Editing a minibinder against a STAS domain protein

The target was a STAS domain-containing protein from Methanoregulaceae, and the binder had 87 residues. Nothing was tested at the bench, so all structures and binding effects here are a model's predictions.

Target: MEKNPQIIRLSGRIDATTAPGMEKELFSGIEEGTRAMIIDLEAVDYMSSAGLRVLLSALKKMKSVGGEVRLSSLQPHVREVFEMTGFSRLFTICADIDDAQTSF

Starting binder: MSKEEYRVVVDTLRRMLRLRKAPLDDFKELAQFAIENVVEERVGHDPEKAKKLKKLGYKILDEVLAEPEKSEKILKKYIKKYKGKVN

Here is the predicted structure of the unmutated complex.
Amino acid sequence: MEKNPQIIRLSGRIDATTAPGMEKELFSGIEEGTRAMIIDLEAVDYMSSAGLRVLLSALKKMKSVGGEVRLSSLQPHVREVFEMTGFSRLFTICADIDDAQTSF
Amino acid sequence: MSKEEYRVVVDTLRRMLRLRKAPLDDFKELAQFAIENVVEERVGHDPEKAKKLKKLGYKILDEVLAEPEKSEKILKKYIKKYKGKVN
């Protein structure tokens, strides 16, 4: 594994009350030097605009330091929100963790 | 503002309106986010134009939310206004 991606597993409902905790987790990884990140959404059953804005901020931060972010395992409802908002075009979205790791 | 720039905002709103049937607690905020994404993607290099296009998108969004049953008619009005001769 030439790149040893940090896998961050999120779960449950991502809304205005939980998005700050997600932000802290993602950004602390970046501050610690992570340059290959996989965000696993398998257990996430709801994604609000607050969550999407945090993901965008993390993507922009990773790009600014030369890193890459991939998303994996989106549930159908969450994928629909990503697709309809045009948000899915901003990310590399993989079917599962194995797919996300082999694409690095 | 060019016709293509107006079209991307209207198309984004049409796409978001298909999500309106889902149980989304923050649909308006999500639609605003979608507008911001497409405007930044297409015209983010020109901050003044981007600001104007976002304001247009928010205006159209407010119109369709005020009259949900007429949303497609409202969107077609804006498309026709700025569509070249095609149909």

The binder initially docked through two helices. On helix 1, M16 and L19 rested against target M84, and R15 hydrogen-bonded to that residue's backbone. On helix 2, D26 hydrogen-bonded to target S49, L30 and A34 leaned on target T85, and F33 lay against target L52, R53, L56 and F87. Binder D25, E36 and E41 formed salt bridges with target R13, R53 and R89, respectively. Each design below was compared with the parent sequence, meaning the best one up to that point.

Design 1. F33K+N37I changed two helix 2 residues: F33 in its largely hydrophobic patch, and N37, which grazed target L56, T85, F87 and L90. Predicted affinity fell. No reliable pose emerged. Lysine beside target R53 and two leucines seemed a poor match, though the isoleucine may have contributed.

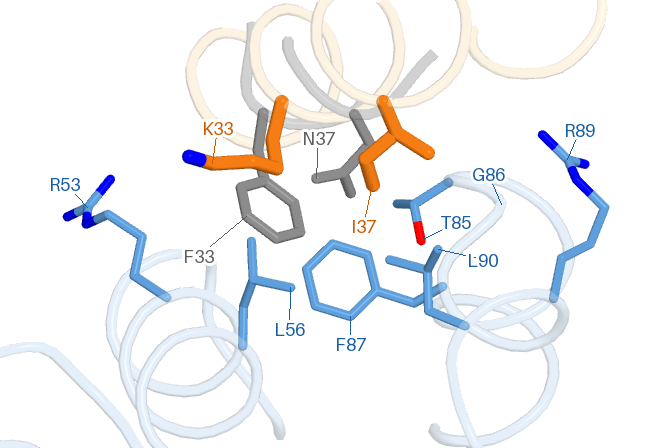
F33K+N37I near target R53, L56 and F87, with old side chains in gray, new ones in orange and target residues in blue. The close-ups each come from a single predicted structure, whose polar contacts are dashed; the discussion ignores those that don't recur across predictions.

Design 2. R15M+E29N replaced the arginine that bonded to target M84 but sat near positively charged R89, and a glutamate that brushed target S49 and R53. The pair stabilized the modelled complex and was carried forward. M15 packed against M84, and N29 hydrogen-bonded to S49. The pose shifted, giving binder R18 a salt bridge to target E80. Relief of charge repulsion may have helped, but neither edit was tried alone.

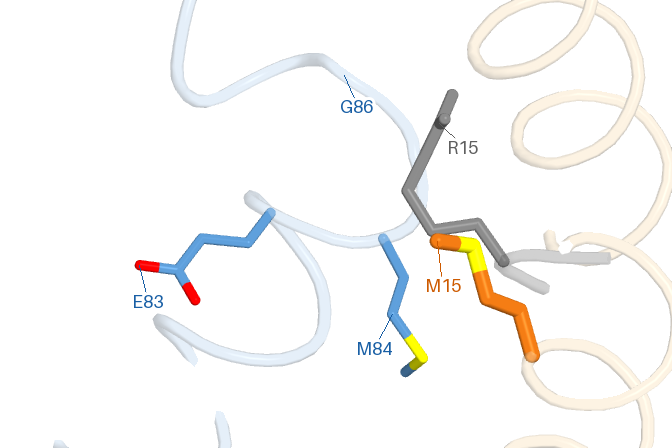
R15M beside target E83, M84 and G86.

Design 3. D26N+L30R+A34N altered helix 2, where D26 hydrogen-bonded to target Y46 and S49, L30 touched S49 and V81, and A34 skimmed M84 and T85. The mutant was expected to bind far less avidly than the parent sequence. The model could not place it confidently. Losing the aspartate's charge or forcing arginine into a leucine's spot could each explain that.

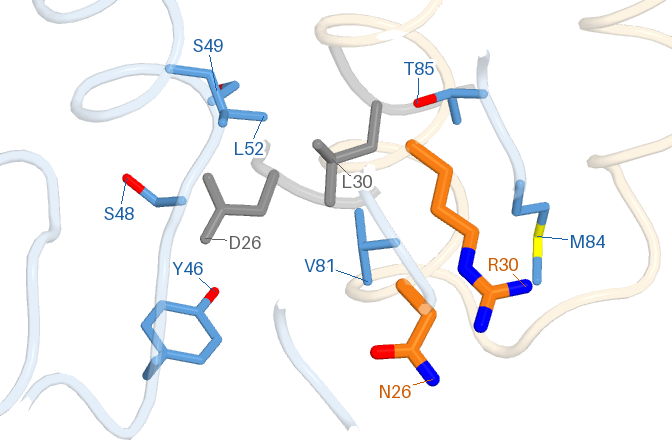
L30R and D26N near target Y46, S49 and V81.

Design 4. F33M swapped out the ring that now lay on target R53, T85 and F87. It helped predicted binding and joined the parent sequence. Methionine kept those contacts and added S49 and L52, perhaps because a flexible chain suited the shifted pose.

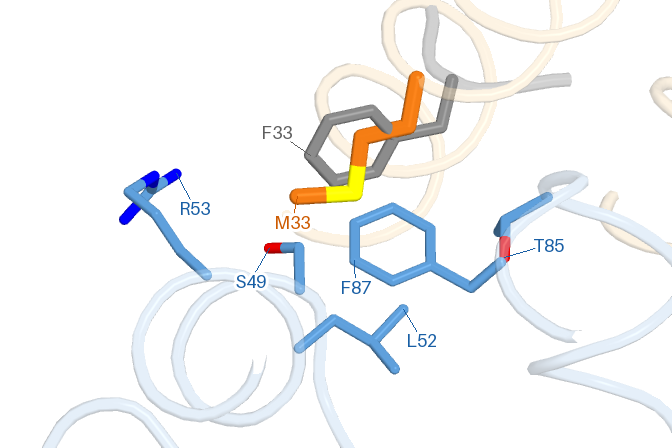
F33M among target S49, L52, R53, T85 and F87.

Design 5. L19V+A34S edited a leucine touching target M84 and T85 and an alanine touching T85. The variant showed much poorer predicted binding. V19 reached only M84, while S34 hydrogen-bonded to the M84 backbone. Both had let go of T85, and the new bond apparently could not compensate.

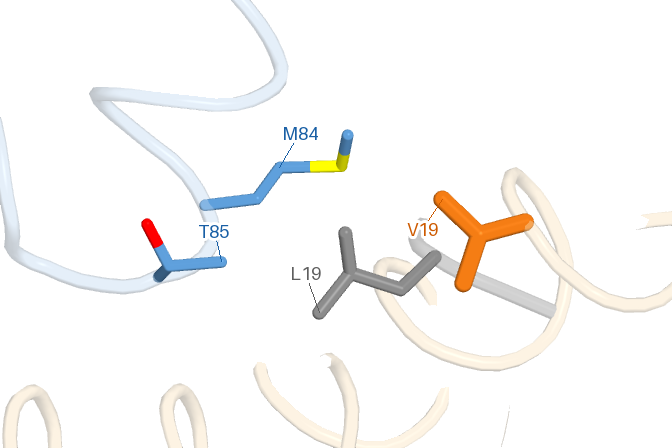
L19V beside target M84 and T85.

Design 6. M15R restored the original arginine where methionine had been packing on target M84. The result was a loss of predicted affinity. R15 made only glancing contact with M84, and the bridge from binder R18 to target E80 disappeared. In this background, arginine seemed unable to replace methionine's packing.

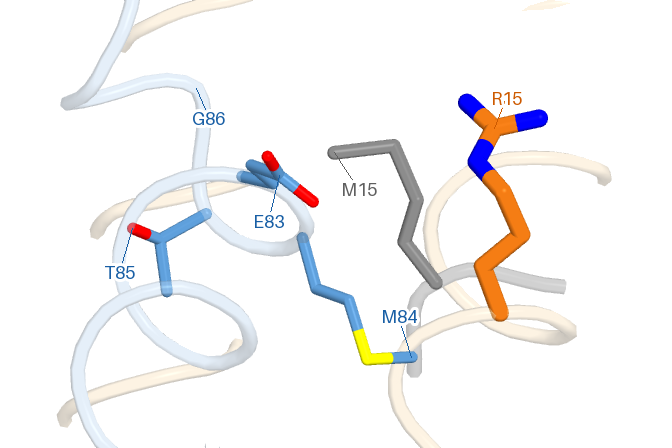
M15R near target E83, M84 and T85.

Design 7. T12I+M15R+M33F combined a helix 1 position lacking steady target contact with two reversions, at M15 on target M84 and M33 in the patch around target F87. This greatly stabilized the modelled complex and became the parent sequence. R15 now packed on M84 and hydrogen-bonded to the backbones of target E83 and M84. F33 kept all of methionine's partners, and I12 still had no steady one. Since M15R alone had hurt and methionine had earlier beaten phenylalanine at 33, context evidently mattered. I12 might have helped seat helix 1, but it was never isolated.

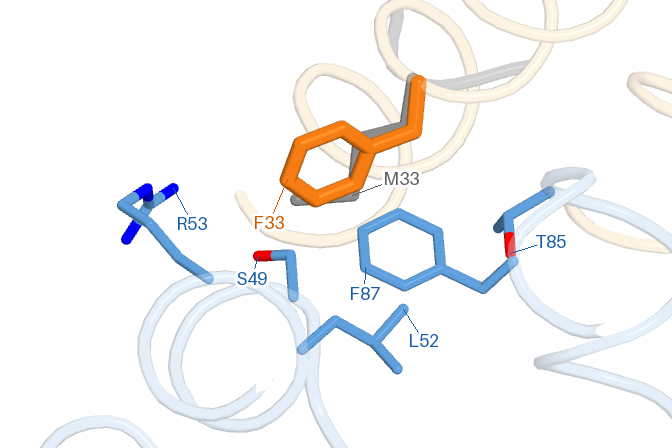
M33F among target S49, L52, R53, T85 and F87.

Design 8. P23V replaced a loop proline that only grazed target Y46. The mutant was predicted to bind much less avidly than the parent sequence. Valine made no lasting target contact, too small a change to explain the drop. Proline's rigidity may have shaped the loop leading into helix 2.

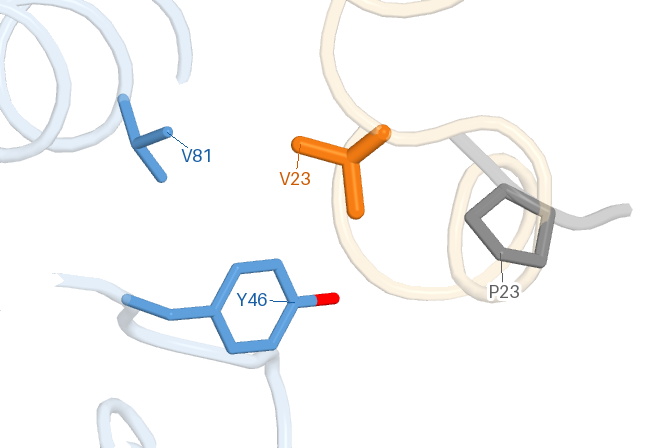
P23V near target Y46 and V81, with the old binder laid onto the new pose.

Design 9. R18I+D26V+E41D touched three acidic or basic residues: R18 bridged to target E80, D26 bonded to Y46 and S49, and E41 bridged to R89. The set badly hurt predicted binding. D41 kept its bridge, but I18 retained only packing on target M84, and V26 hardly reached Y46. The lost polar bonds were the likely cost, even though binder K21 picked up E80.

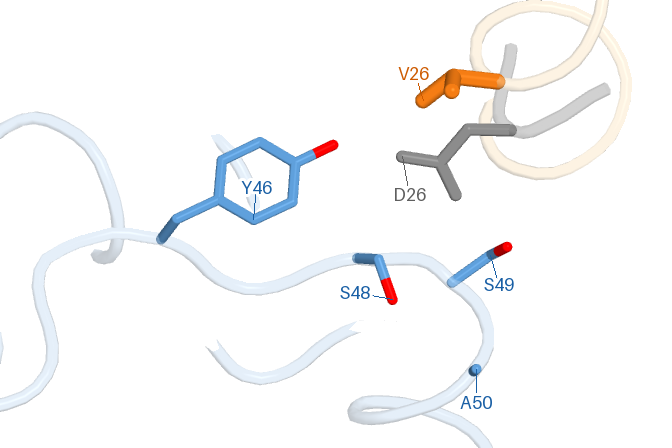
D26V near target Y46, S48 and S49.

Design 10. N37L removed an asparagine that hydrogen-bonded to the backbone of target T85 and touched G86. The variant showed far weaker computed binding. Leucine packed against target L56 and F87 instead, while binder R15 and R18 lost their packing on M84 and R18 its salt bridge. The backbone bond, which leucine's side chain cannot make, probably helped hold the binder in register.

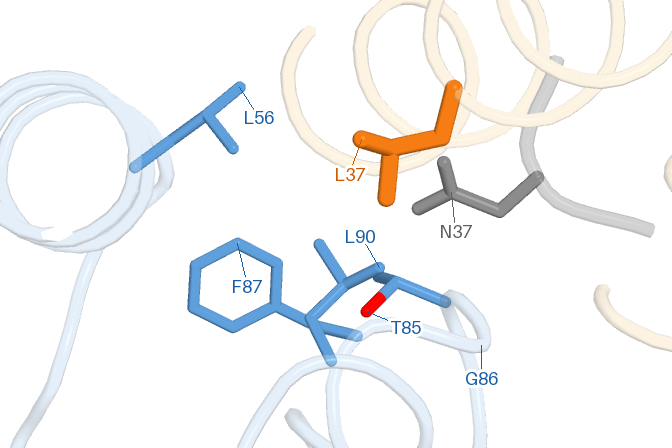
N37L near target L56, T85, G86 and F87.

Design 11. D26S+F33V shrank the aspartate bonded to target Y46 and S49 and the ring spanning S49, L52, R53, T85 and F87. Predicted affinity dropped sharply. S26 had no stable contact, and V33 lost L52. Both were plausibly too short for the job.

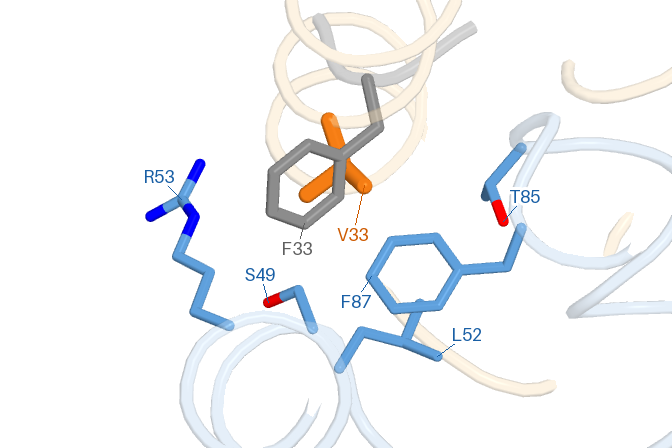
F33V among target S49, L52, R53, T85 and F87.

Design 12. L19W+D26Y put large aromatics in place of the leucine on target M84 and T85 and the aspartate at Y46 and S49. This strongly destabilized the modelled complex. No trustworthy pose was found, so crowding at either site was only a guess.

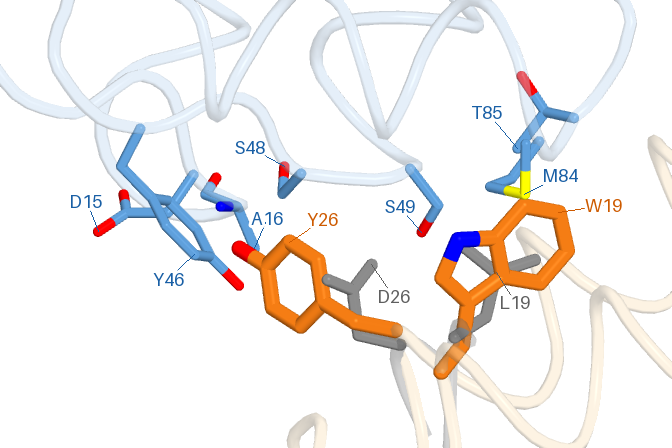
D26Y and L19W near target Y46, S49, M84 and T85, with the variant laid onto the earlier design's pose.

Design 13. N29R+N37K exchanged the asparagines bonded to target S49 and the T85 backbone. The mutant was expected to bind less avidly than the parent sequence. R29 still touched S49 but sat near the like-charged target R53, and K37 lay on G86 and L90 without the backbone bond. Repulsion, the missing bond or both could have been responsible.

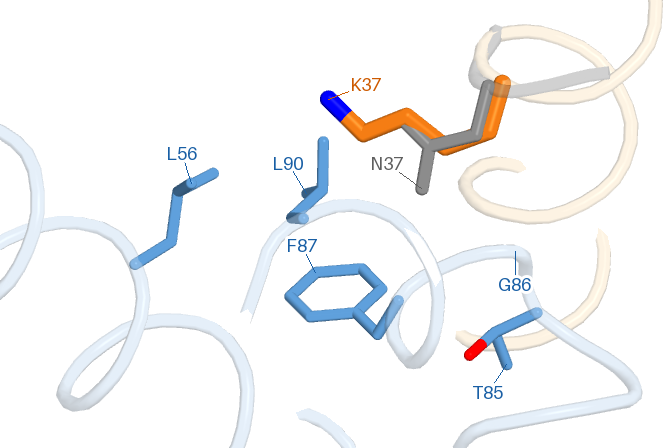
N37K near target T85, G86 and L90.

Design 14. R18H+L19I+D26Q changed the residues contacting target E80 and M84, M84 and T85, and Y46, S48 and S49, respectively. They hurt predicted binding. H18 and I19 kept only M84, and Q26 bonded only to S49. Preserving those S49 bonds may be why this fell less than the other designs editing D26.

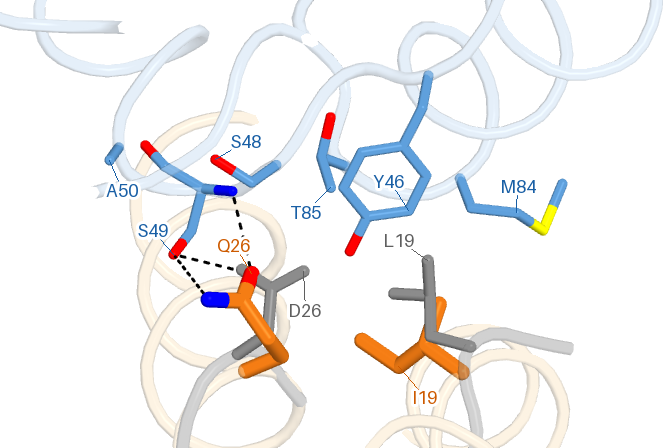
D26Q and L19I near target Y46, S49, M84 and T85.

Design 15. D26M+N29P+L30F rebuilt the stretch around target S49, which all three old residues touched, with D26 also reaching Y46 and S48 and L30 reaching T85. The variant showed much worse predicted binding. It had no dependable pose. Two hydrogen-bonding side chains were gone, and proline may also have distorted helix 2.

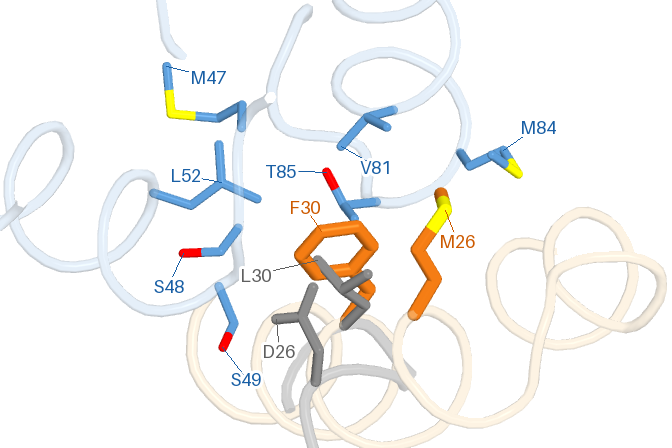
L30F and D26M near target S48, S49, V81 and T85.

Design 16. N29K replaced the asparagine that touched and hydrogen-bonded to target S49. Predicted affinity stayed about level, and the parent sequence was retained. Lysine kept the packing without the bond, suggesting that this bond was dispensable.

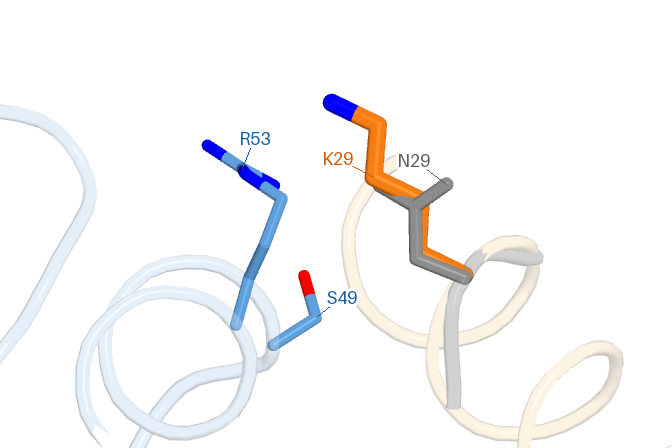
N29K beside target S49 and R53.

Design 17. N29Y+N37W placed aromatics at the asparagines bonded to target S49 and T85. This severely destabilized the modelled complex. Y29 packed on S49 and R53, and W37 on T85, G86 and R89, but both hydrogen bonds vanished. Given designs 10 and 16, position 37 was the likelier cause.

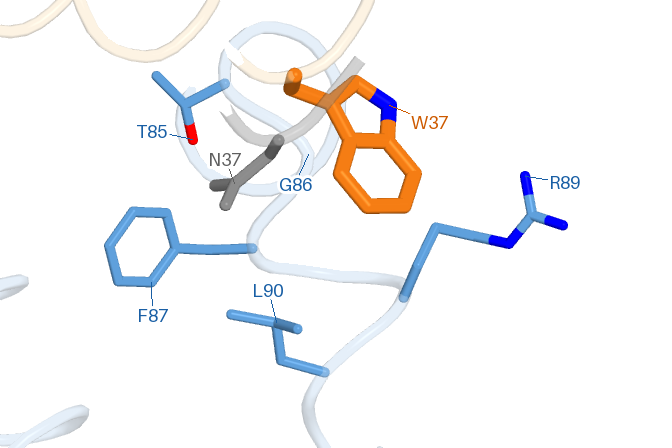
N37W near target T85, G86 and R89.

Design 7 was the best overall, with a confidently modelled interface and far better predicted binding than the start. After the reversions, it differed from the start only by T12I+E29N.

Final binder: MSKEEYRVVVDILRRMLRLRKAPLDDFKNLAQFAIENVVEERVGHDPEKAKKLKKLGYKILDEVLAEPEKSEKILKKYIKKYKGKVN

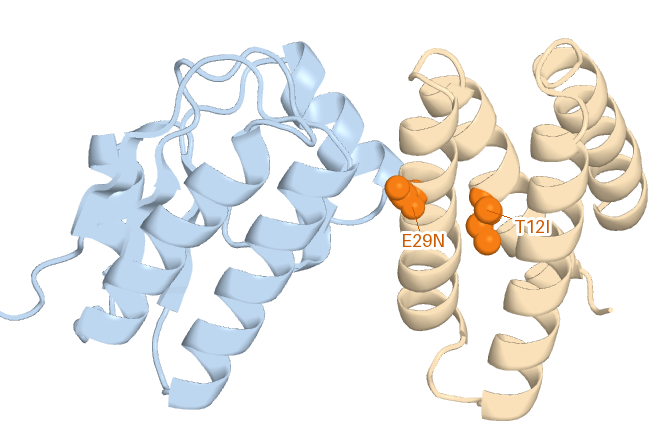
The final complex, with the target in pale blue, the binder in pale orange and side chains differing from the start as orange spheres.

Against this target, the predictions favored hydrophobic packing framed by specific polar bonds. Binder L19 and L30 covered target T85, with L19 also on M84, and position 33 suited phenylalanine or methionine against target L52, R53 and F87. Binder D26 supplied hydrogen bonds to target Y46 and S49, and N37 one to the T85 backbone. Binder R18 and E41 paired with target E80 and R89. Arginine at 15 gripped the E83 and M84 backbone, though its benefit depended on context, while position 29 accepted asparagine or lysine.

The clearest things to avoid were valine in place of P23 and leucine in place of N37. Every design that replaced D26, L19 or L30, or put valine or lysine at 33, also fared worse, although those edits always came with others.